The binder, an antibody Fv, covered a largely helical face of a nucleotidyltransferase family protein from Ignavibacteria, together with the adjoining strands and loops. This surface combined exposed hydrophobic side chains with a border of charged and polar ones. All structures and binding effects described here were computed, and none should be taken as an experimental measurement.

Target sequence: MDKTEIQYLLKKNMHKLESMFGVTNIGLFGSYARDENNEQSDIDIVVEVMGADLFLMASLKNYLENIFQKKVDIVRLRKNMNNLLKKRIEQNALYVR

Starting design: VH: QVQLVQSGAEVKKPGSSVKVSCKASGGSISDYAISWVRQAPGQGLEWMGWISLYYDRKNYAQKFQGRVIITADESSNTAYMELNSLKSEDTAVYYCAKINDGYDGDRVSDNNLAFDIWGQGTMVTVSS VL: DIVLTQTPLSLPVSLGDQASISCRSSQSLQDFLGNIYLHWYLQKPGQSPKLLIYKVSNRASGVPDRFSGSGSGTDFTLKISRVEAEDLGVYFCSQVSSSGSYTFGAGTKLELK

Here is the predicted structure of the unmutated complex.
């Protein structure tokens, strides 16, 4: 599984992501976005979500893991996030719309 | 390592209020969801509610709705639980606990929603 | 509210015994993706509860492999293959619903005969 396939799967599922989880923007970042992934790499996903809460975010993570059949780490974009992570996302994220 | 340290024991009269504090160390309270759970002497655990500053959300158990106020203060890195209109039945040890929402600052991973870190407990005695 | 019923309420054992504790929910705990947020805690005398098993069958960090969890739907079980003295205390099951509301079972006291 490479970044092109991940982006395809995100696009294919966008309607469900929007309707079931309130996703308004979603992208791939991290090692998969840089083509530096290995078999142990987690898929790093950045999201913007309307109405986020702890259960909704847990459900979203589980949904994406079911789609990719790999472990997924989710970063929710927010004002008070770590600056190094924010820069990494800004430099490397591949958004799907 | 995240640690939760609670305020000391309190003795209260019926009809009064109590406010228990839960100070976090080893991380920022703004990144946690903090739950409150009580245990009457010799009894089981009873969930009261939680607050998440990260999601700007609160949730209260129906039994305590209208009597409990859960807050948090980012500047002191402390969560609070206030219980009003105390009755003798409110005599219990009150715990704060961190919900494992998978968040470790900026990432959500391994979010099982269990209470993975607990405070030491605060005994509140309500006696007439 | 989802009610969790634990049986037995008291479980006397000898060291080295196998122990089994049941937690039954008033409705299915499975969400639309098949996830079950059913957890087990151990509270030793004079201590705060500690997470033992999360999501039915996953051991928390540092929990020995003699502890195992299983179940689905409404019926869940915690097993201890060989009880040790450090395992004595009260075991609680817990769940969280999609509304974000938590409930606990009444507890099972594991104690020496």
């Amino acid at each position: 599984m490479d970044k092109t396939e991940i982006q395809y799967l995100l696009k294919k599922n966008m309607h469900k992501l929007e309707s079931m989880f309130g996703v308004t923007n979603i992208g791939l970042f991290g090692s998969y976005a840089r083509d530096e992934n290995n078999e142990q790499s987690d898929i790093d996903i950045v999201v913007e979500v309307m109405g986020a809460d702890l259960f909704l975010m847990a459900s979203l993570k589980n949904y994406l893991e079911n789609i990719f059949q790999k472990k997924v780490d989710i970063v929710r974009l927010r004002k008070n996030m770590n600056n190094l992570l924010k820069k990494r996302i800004e430099q490397n994220a591949l958004y799907v719309r | 390592q995240v640690q939760l340290v609670q305020s000391g024991a309190e003795v209260k009269k019926p009809g009064s209020s109590v406010k228990v504090s839960c100070k976090a160390s080893g991380g920022s309270i703004s990144d946690y969801a903090i739950s409150w759970v009580r245990q009457a002497p010799g009894q089981g655990l009873e969930w009261m509610g939680w607050i998440s500053l990260y999601y700007d959300r609160k949730n209260y158990a129906q039994k305590f709705q209208g009597r409990v106020i859960i807050t948090a203060d980012e500047s002191s890195n402390t969560a609070y639980m206030e219980l009003n209109s105390l009755k003798s039945e409110d005599t219990a040890v009150y715990y704060c606990a961190k919900i494992n929402d998978g968040y470790d600052g900026d990432r959500v991973s391994d979010n099982n929603l269990a209470f993975d870190i607990w405070g030491q407990g605060t005994m509140v005695t309500v006696s007439s | 509210d989802i009610v969790l019923t634990q049986t037995p309420l008291s479980l006397p054992v000898s060291l080295g015994d196998q122990a089994s504790i049941s937690c039954r929910s008033s409705q299915s705990l499975q969400d639309f993706l098949g996830n079950i947020y059913l957890h087990w805690y151990l509270q030793k005398p004079g201590q705060s509860p500690k997470l033992l098993i999360y999501k039915v069958s996953n051991r928390a960090s540092g929990v020995p492999d003699r502890f195992s969890g299983s179940g689905s739907g409404t019926d869940f079980t915690l097993k201890i293959s060989r009880v040790e003295a450090e395992d004595l205390g009260v075991y609680f099951c817990s769940q969280v619903s999609s509304s974000g509301s938590y409930t606990f079972g009444a507890g099972t006291k594991l104690e020496l005969k």

Binder residues are prefixed HC (heavy chain) or LC (light chain), and residues without a prefix belong to the target. Numbering runs sequentially along each chain and follows no antibody scheme. In the starting model, CDR-H2 lay against A52, D53, L54 and M57 and reached R76 and R78. CDR-H3 extended from the helix bearing L54, F55 and A58 across the strand at I74 to R78 and L85. The light chain met M20, F21, F55, N62 and Y63. Each mutant was built on the best design so far, termed the working design, and compared with it.

With HC V108L, binding was predicted to improve. The valine, in CDR-H3, had contributed a backbone-to-backbone hydrogen bond with I74. Leucine kept that bond and added side-chain contacts with M57, K61 and I74. Its extra carbon probably let it reach a nonpolar patch between helix and strand, to which the aliphatic stem of K61 could contribute. Elsewhere, HC R57 gained a salt bridge with D53, while the contacts of HC L113 with A58 and LC Y37 with F55 lapsed. The mutant became the working design.

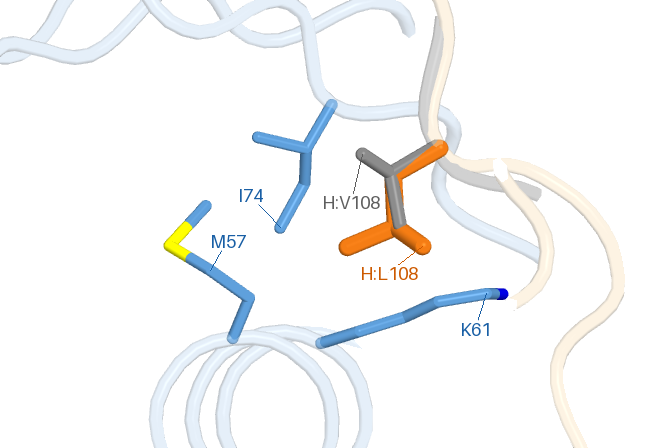
HC V108L beside M57, K61 and I74, with the old side chain in gray, the new one in orange and target residues in blue. Each close-up shows one of several predicted models, with close polar atoms joined by dashes; the discussion ignores those that don't recur across predictions.

HC L113V left the working design the better predicted binder by a wide margin. This CDR-H3 leucine had rested against L54 and F55, and with valine no reliable complex could be modelled. A shorter side chain that branches next to the backbone may have been unable to reach the hydrophobic face of the helix, although there were no dependable contacts with which to check this.

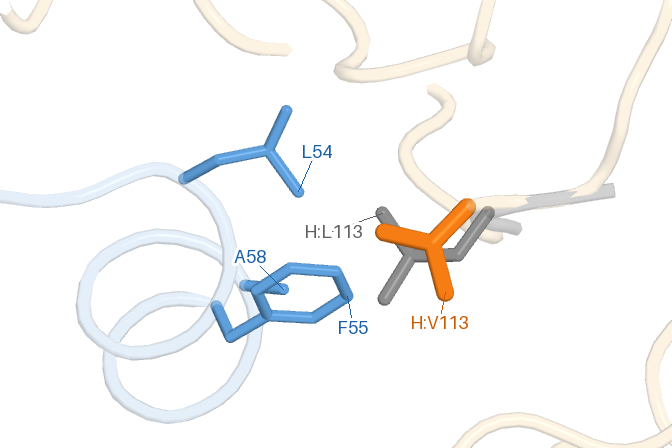
HC L113V with target residues L54, F55 and A58.

Predicted binding with HC D110Q held roughly level. The CDR-H3 aspartate had formed a salt bridge with K71, whereas the neutral glutamine only grazed K61 and K71. The ion pair therefore seemed to be worth little, as is common when water competes for surface charges. The aspartate was kept.

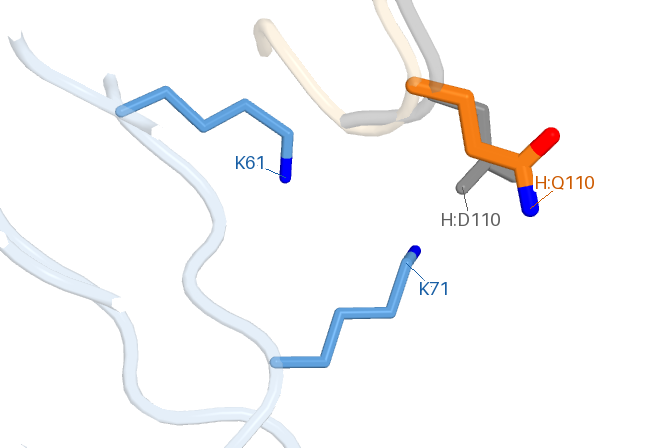
HC D110Q with target residues K61 and K71.

For HC Y54F/D101V, computed binding suffered. In CDR-H2, HC Y54 had both leaned against R78 and hydrogen-bonded to it. Phenylalanine, which lacks the hydroxyl, preserved the packing but lost that bond, and its backbone bonded to R76 instead. In CDR-H3, valine touched L54 as the aspartate had, so the more hydrophobic residue found no new partner. The salt bridge from HC R57 to D53 also disappeared. The decline could not be assigned to either substitution, and both were dropped.

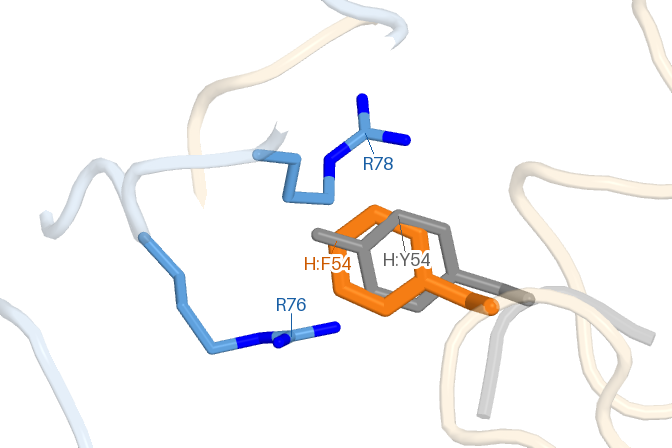
HC Y54F with target residues R76 and R78.

HC N111D was expected to roughly match the working design as a binder. Aspartate retained the contact that this CDR-H3 asparagine had made with A58 and added a salt bridge with K61, while HC I99 settled against L54. The cost of stripping water from a new charge may have offset the pairing. As with HC D110Q, a change in ion pairing with a target lysine made little difference, and the substitution was not adopted.

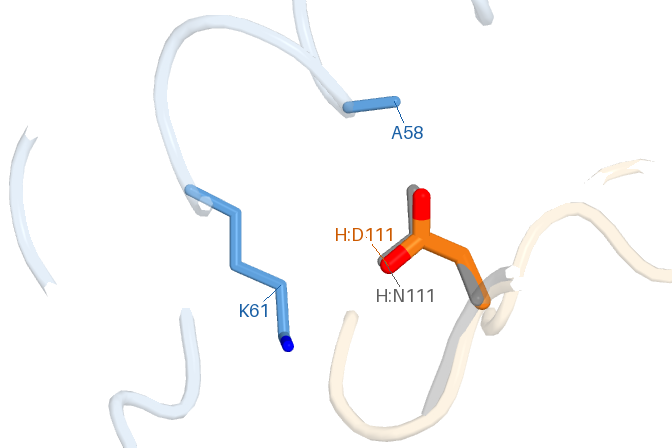
HC N111D with target residues A58 and K61.

Modelled binding with HC G105Y/D106H worsened. In CDR-H3, HC G105 had only skirted R78, but HC D106 had formed a salt bridge with it, contacted M81, N82 and L85, and hydrogen-bonded to the backbone of N82. The mutant gave no trustworthy binding geometry. Histidine removed the negative charge facing R78, and tyrosine added bulk where glycine had allowed a flexible backbone. Either could have been responsible, and neither was retained.

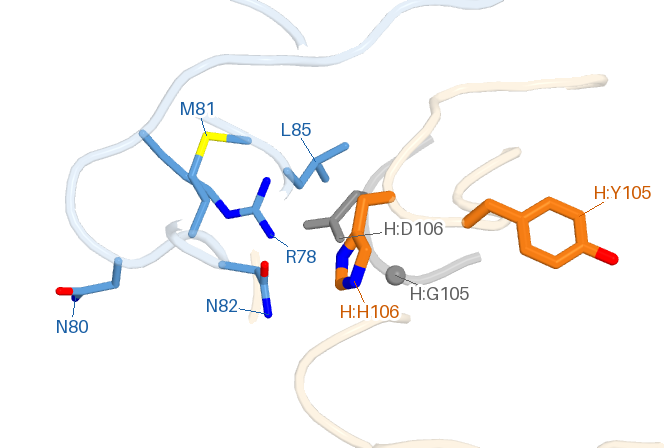
HC G105Y/D106H with target residues R78, N80, M81, N82 and L85.

In the case of HC L108Y, predicted binding declined. Tyrosine lost the leucine's packing with M57, K61 and I74 as well as the backbone bond to I74, and merely brushed K61, V72 and D73. HC D106 also lost contact with M81, and HC R57 with D53. Added contacts with L54, F55 and A58 did not compensate. The large, rigid ring apparently fitted the site poorly and displaced the loop, so leucine stayed.

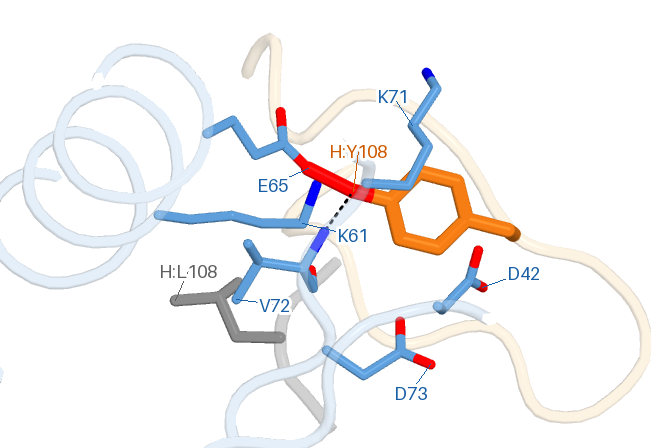
HC L108Y, with the old binder overlaid on the new pose, near K61, V72 and D73.

Against HC I99S, the working design remained far the better binder in the predictions. This CDR-H3 isoleucine had made only marginal contact with L54, yet its replacement by serine left the complex without a dependable model. So slight a contact did not explain so large a loss. The isoleucine may have supported the base of the long loop, a role that a small polar residue would fill poorly.

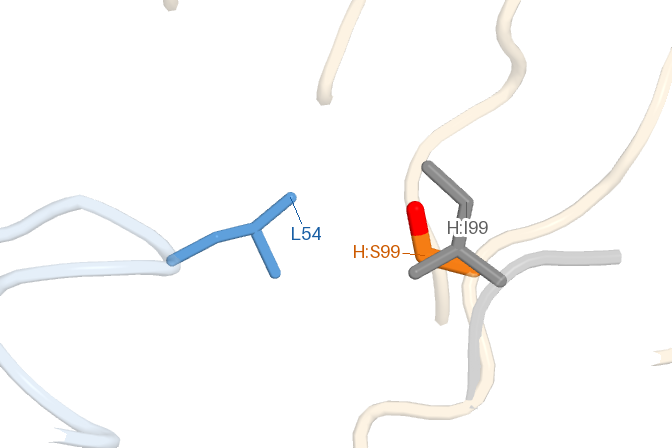
HC I99S with target residue L54.

Computed binding with HC L108F weakened. Unlike tyrosine, phenylalanine kept both the backbone bond and the packing with I74, but it no longer engaged M57 or K61. HC D31 gained a salt bridge with R78, HC A33 met L54 and HC L113 met A58, while LC L33 left N62. Since both aromatic residues fell short, the site appeared to prefer the shape of leucine to greater hydrophobic bulk. The working design was unchanged.

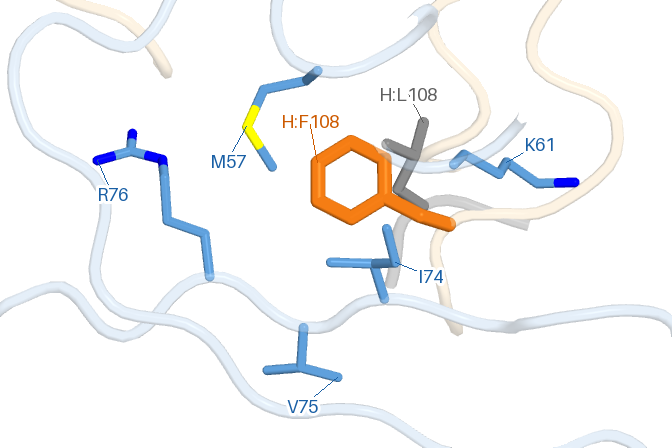
HC L108F with target residues M57, K61, I74, V75 and R76.

With HC L113I, predicted binding suffered. Leucine had contacted L54 and F55, whereas isoleucine contacted F55 and A58, and HC I99 moved against L54. The two isomers are equal in size and similarly hydrophobic, which pointed to shape as the cause. Isoleucine and valine both branch at the β-carbon, which may have suited this position poorly, and the shorter valine had fared worse still. Leucine was retained.

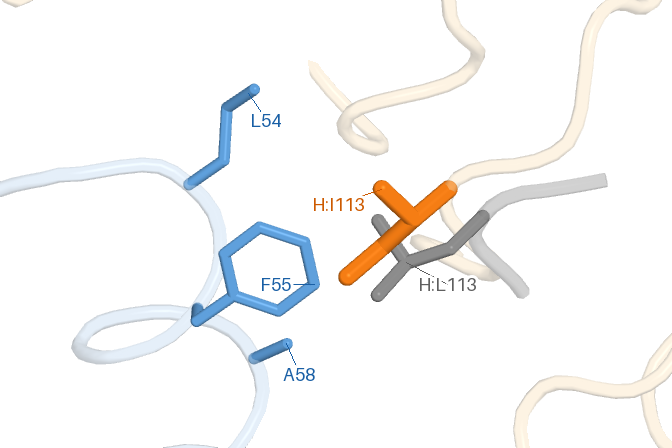
HC L113I with target residues L54, F55 and A58.

LC G100S was predicted to outperform the working design. The glycine, in CDR-L3, had scarcely reached F55. Serine hydrogen-bonded to D53 and to the backbone of F55, suggesting that a small hydroxyl side chain could satisfy polar groups at the start of the helix without crowding it. HC R57 exchanged its salt bridge with D53 for a bond to the A52 backbone, the HC Y54 backbone bonded to R76, and HC I99 closed on L54. The substitution was carried forward.

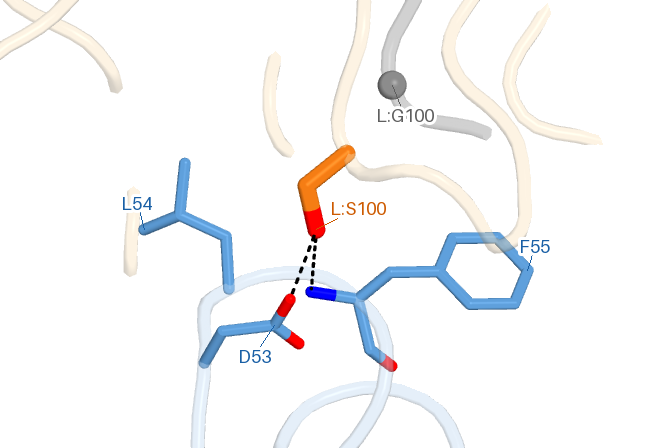
LC G100S with target residues D53, L54 and F55.

Binding with LC Y37A was computed to worsen. This CDR-L1 tyrosine had laid its ring against F55 and hydrogen-bonded to N62, thereby serving both a nonpolar and a polar residue on the same helix. Alanine was presumably too short for either role and made no persistent contact with the target. The tyrosine was kept.

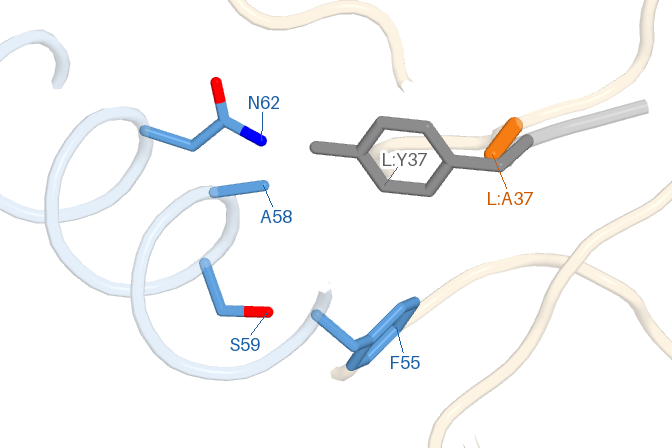
LC Y37A with target residues F55, A58, S59 and N62.

For HC Y55W/L108V, modelled binding declined. HC Y55, in CDR-H2, had nestled among A52, D53, L54, M57 and R76, but the larger tryptophan reached only M57 and R76. The restored valine lost the leucine's packing and its backbone bond to I74, only grazing D73, and HC S109 lost a hydrogen bond to D73. Valine had already been inferior to leucine here, so the separate effect of tryptophan remained uncertain. Both substitutions were discarded.

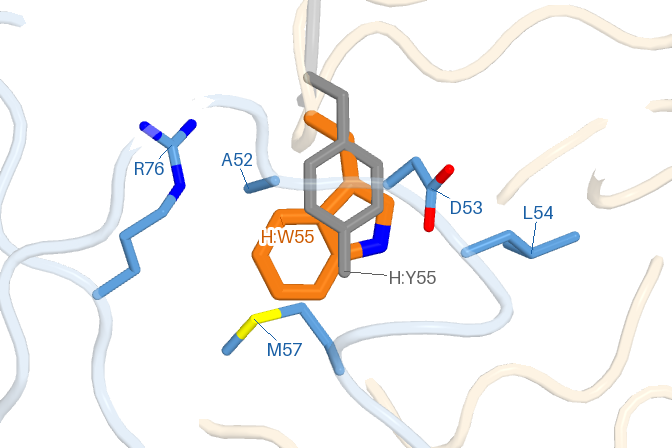
HC Y55W with target residues A52, D53, L54, M57 and R76.

HC R57H/LC V96F was expected to bind less well than the working design. In CDR-H2, histidine stayed beside D53 but lacked the arginine's hydrogen bond to the A52 backbone. In CDR-L3, phenylalanine made fuller contact with F55 than valine had. However, HC L113 lost F55, HC I99 lost L54, and the HC Y54 backbone lost its bond to R76. The new ring may have displaced existing packing, but its effect could not be separated from that of the histidine. Neither was adopted.

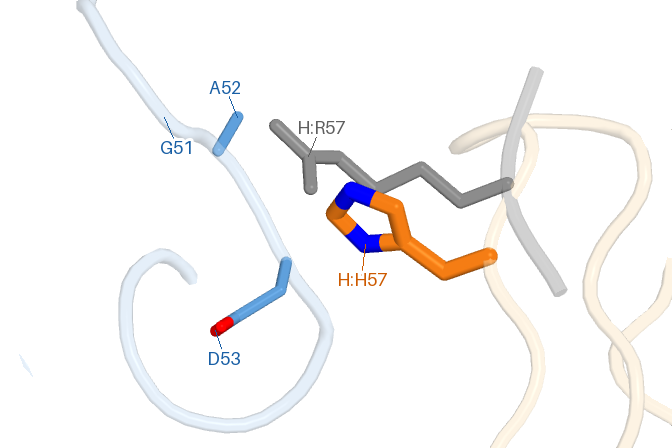
HC R57H with target residues G51, A52 and D53.

Predicted binding with HC L108K worsened. Lysine made no lasting target contact, forfeiting the leucine's interactions with M57, K61 and I74. The disturbance extended to HC D106, which lost its salt bridge with R78, its contact with M81 and its bond to the N82 backbone. A positive charge was probably unsuited to a nonpolar site bordered by K61, and leucine again remained.

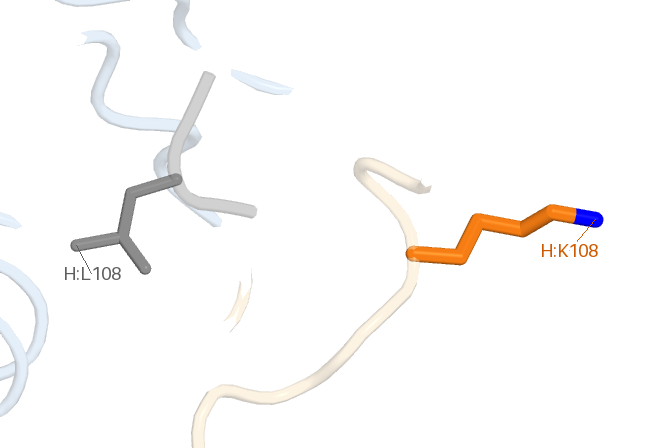
HC L108K, with the old binder overlaid on the new pose and no target residue near enough to be drawn.

In the case of HC K58A, computed binding improved. Neither lysine nor alanine at this CDR-H2 position made steady contact with the target, so direct contacts did not account for the gain. Nearby, HC Y54 came against R76 and HC Y55 hydrogen-bonded to the D53 backbone, while HC R57 lost its bond to A52. Removing the long, charged side chain may have let the loop settle differently. This mutant became the working design.

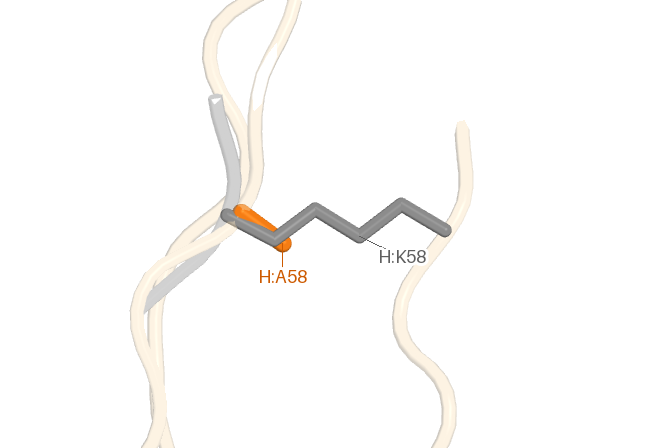
HC K58A, with no target residue within drawing range.

HC S109D/D110Q left the working design the stronger predicted binder. HC S109, in CDR-H3, had hydrogen-bonded to D73 and, through its backbone, to K61. Aspartate kept the backbone bond but placed a negative charge close to D42 and D73. Glutamine again gave up the salt bridge with K71. Because HC D110Q alone had been roughly neutral in an earlier background, repulsion at HC D109 was the likelier cause. The pair was not retained.

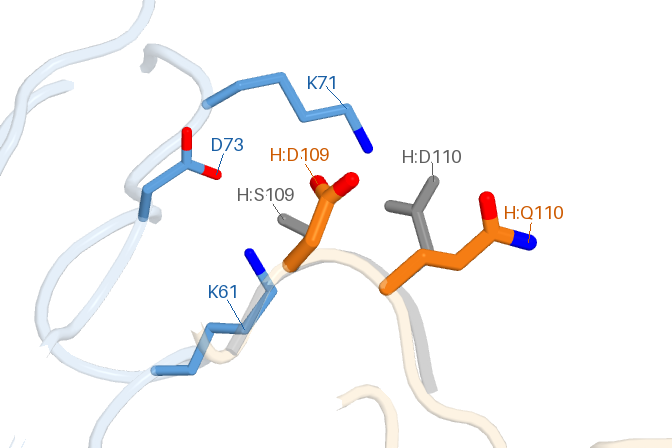
HC S109D/D110Q with target residues K61, K71 and D73.

Modelled binding with HC S109A/LC N35V improved. Alanine gave up the serine's hydrogen bonds and only lightly touched K61 and D73, while valine, in CDR-L1, contacted N62 as asparagine had. HC D110 gained a salt bridge with K61, and HC L113 lost contact with F55. These contacts offered no clear explanation, although both substitutions removed polar groups that can be costly to bury. Neither could be credited alone, and they were carried forward together.

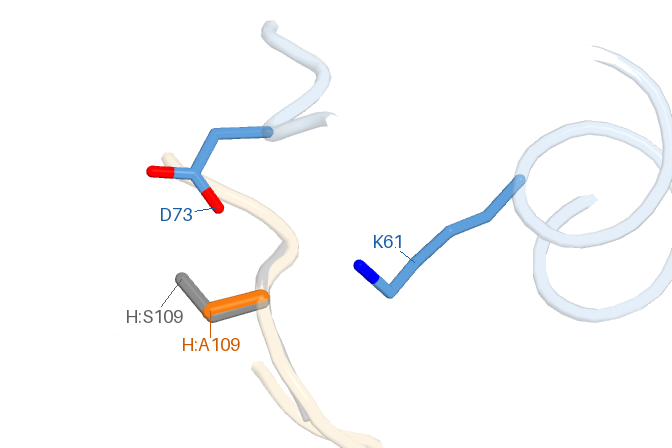
HC S109A with target residues K61 and D73.

The best design overall thus carried HC K58A/V108L/S109A and LC N35V/G100S. It was predicted to bind far better than the starting design, and its interface was modelled with confidence.

Final design: VH: QVQLVQSGAEVKKPGSSVKVSCKASGGSISDYAISWVRQAPGQGLEWMGWISLYYDRANYAQKFQGRVIITADESSNTAYMELNSLKSEDTAVYYCAKINDGYDGDRLADNNLAFDIWGQGTMVTVSS VL: DIVLTQTPLSLPVSLGDQASISCRSSQSLQDFLGVIYLHWYLQKPGQSPKLLIYKVSNRASGVPDRFSGSGSGTDFTLKISRVEAEDLGVYFCSQVSSSSSYTFGAGTKLELK

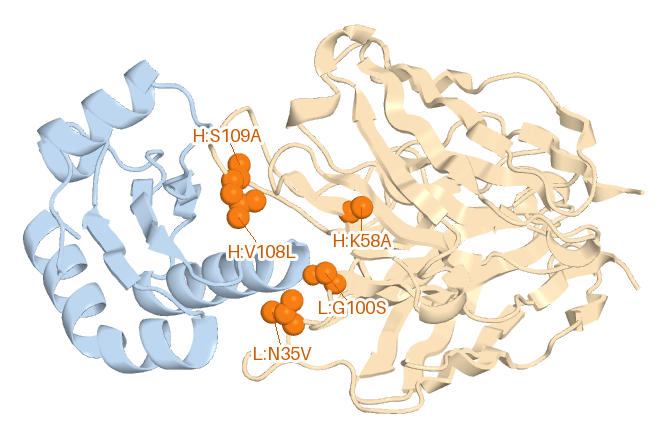
The final complex, with the target in pale blue, the binder in pale orange and side chains that differ from the starting design as orange spheres.

Taken together, the predictions favored closely fitted hydrophobic side chains over L54, F55, M57, A58 and I74. Leucine was preferred at HC 108, where it combined packing with a backbone bond to I74, and at HC 113, against the helix. Isoleucine at HC 99 and tyrosine at LC 37, which spanned F55 and N62, were both worth preserving. Around this core, the models favored a small hydrogen-bonding residue at LC 100 facing D53 and the F55 backbone, alanine at HC 58, and alanine at HC 109 in combination with valine at LC 35. The best design also retained HC Y54, HC Y55, HC R57 and HC D106 along the surfaces around D53, R76 and R78, although these were tested only in double mutants.

The predictions disfavored valine, aromatic rings or lysine at HC 108, β-branched residues at HC 113, and truncation of HC I99 or LC Y37. A negative charge at HC 109, beside D42 and D73, also appeared best avoided. Single substitutions that added or removed a salt bridge with K61 or K71 changed predicted binding little, so side-chain fit seemed to matter more to this target than further ion pairs with those lysines.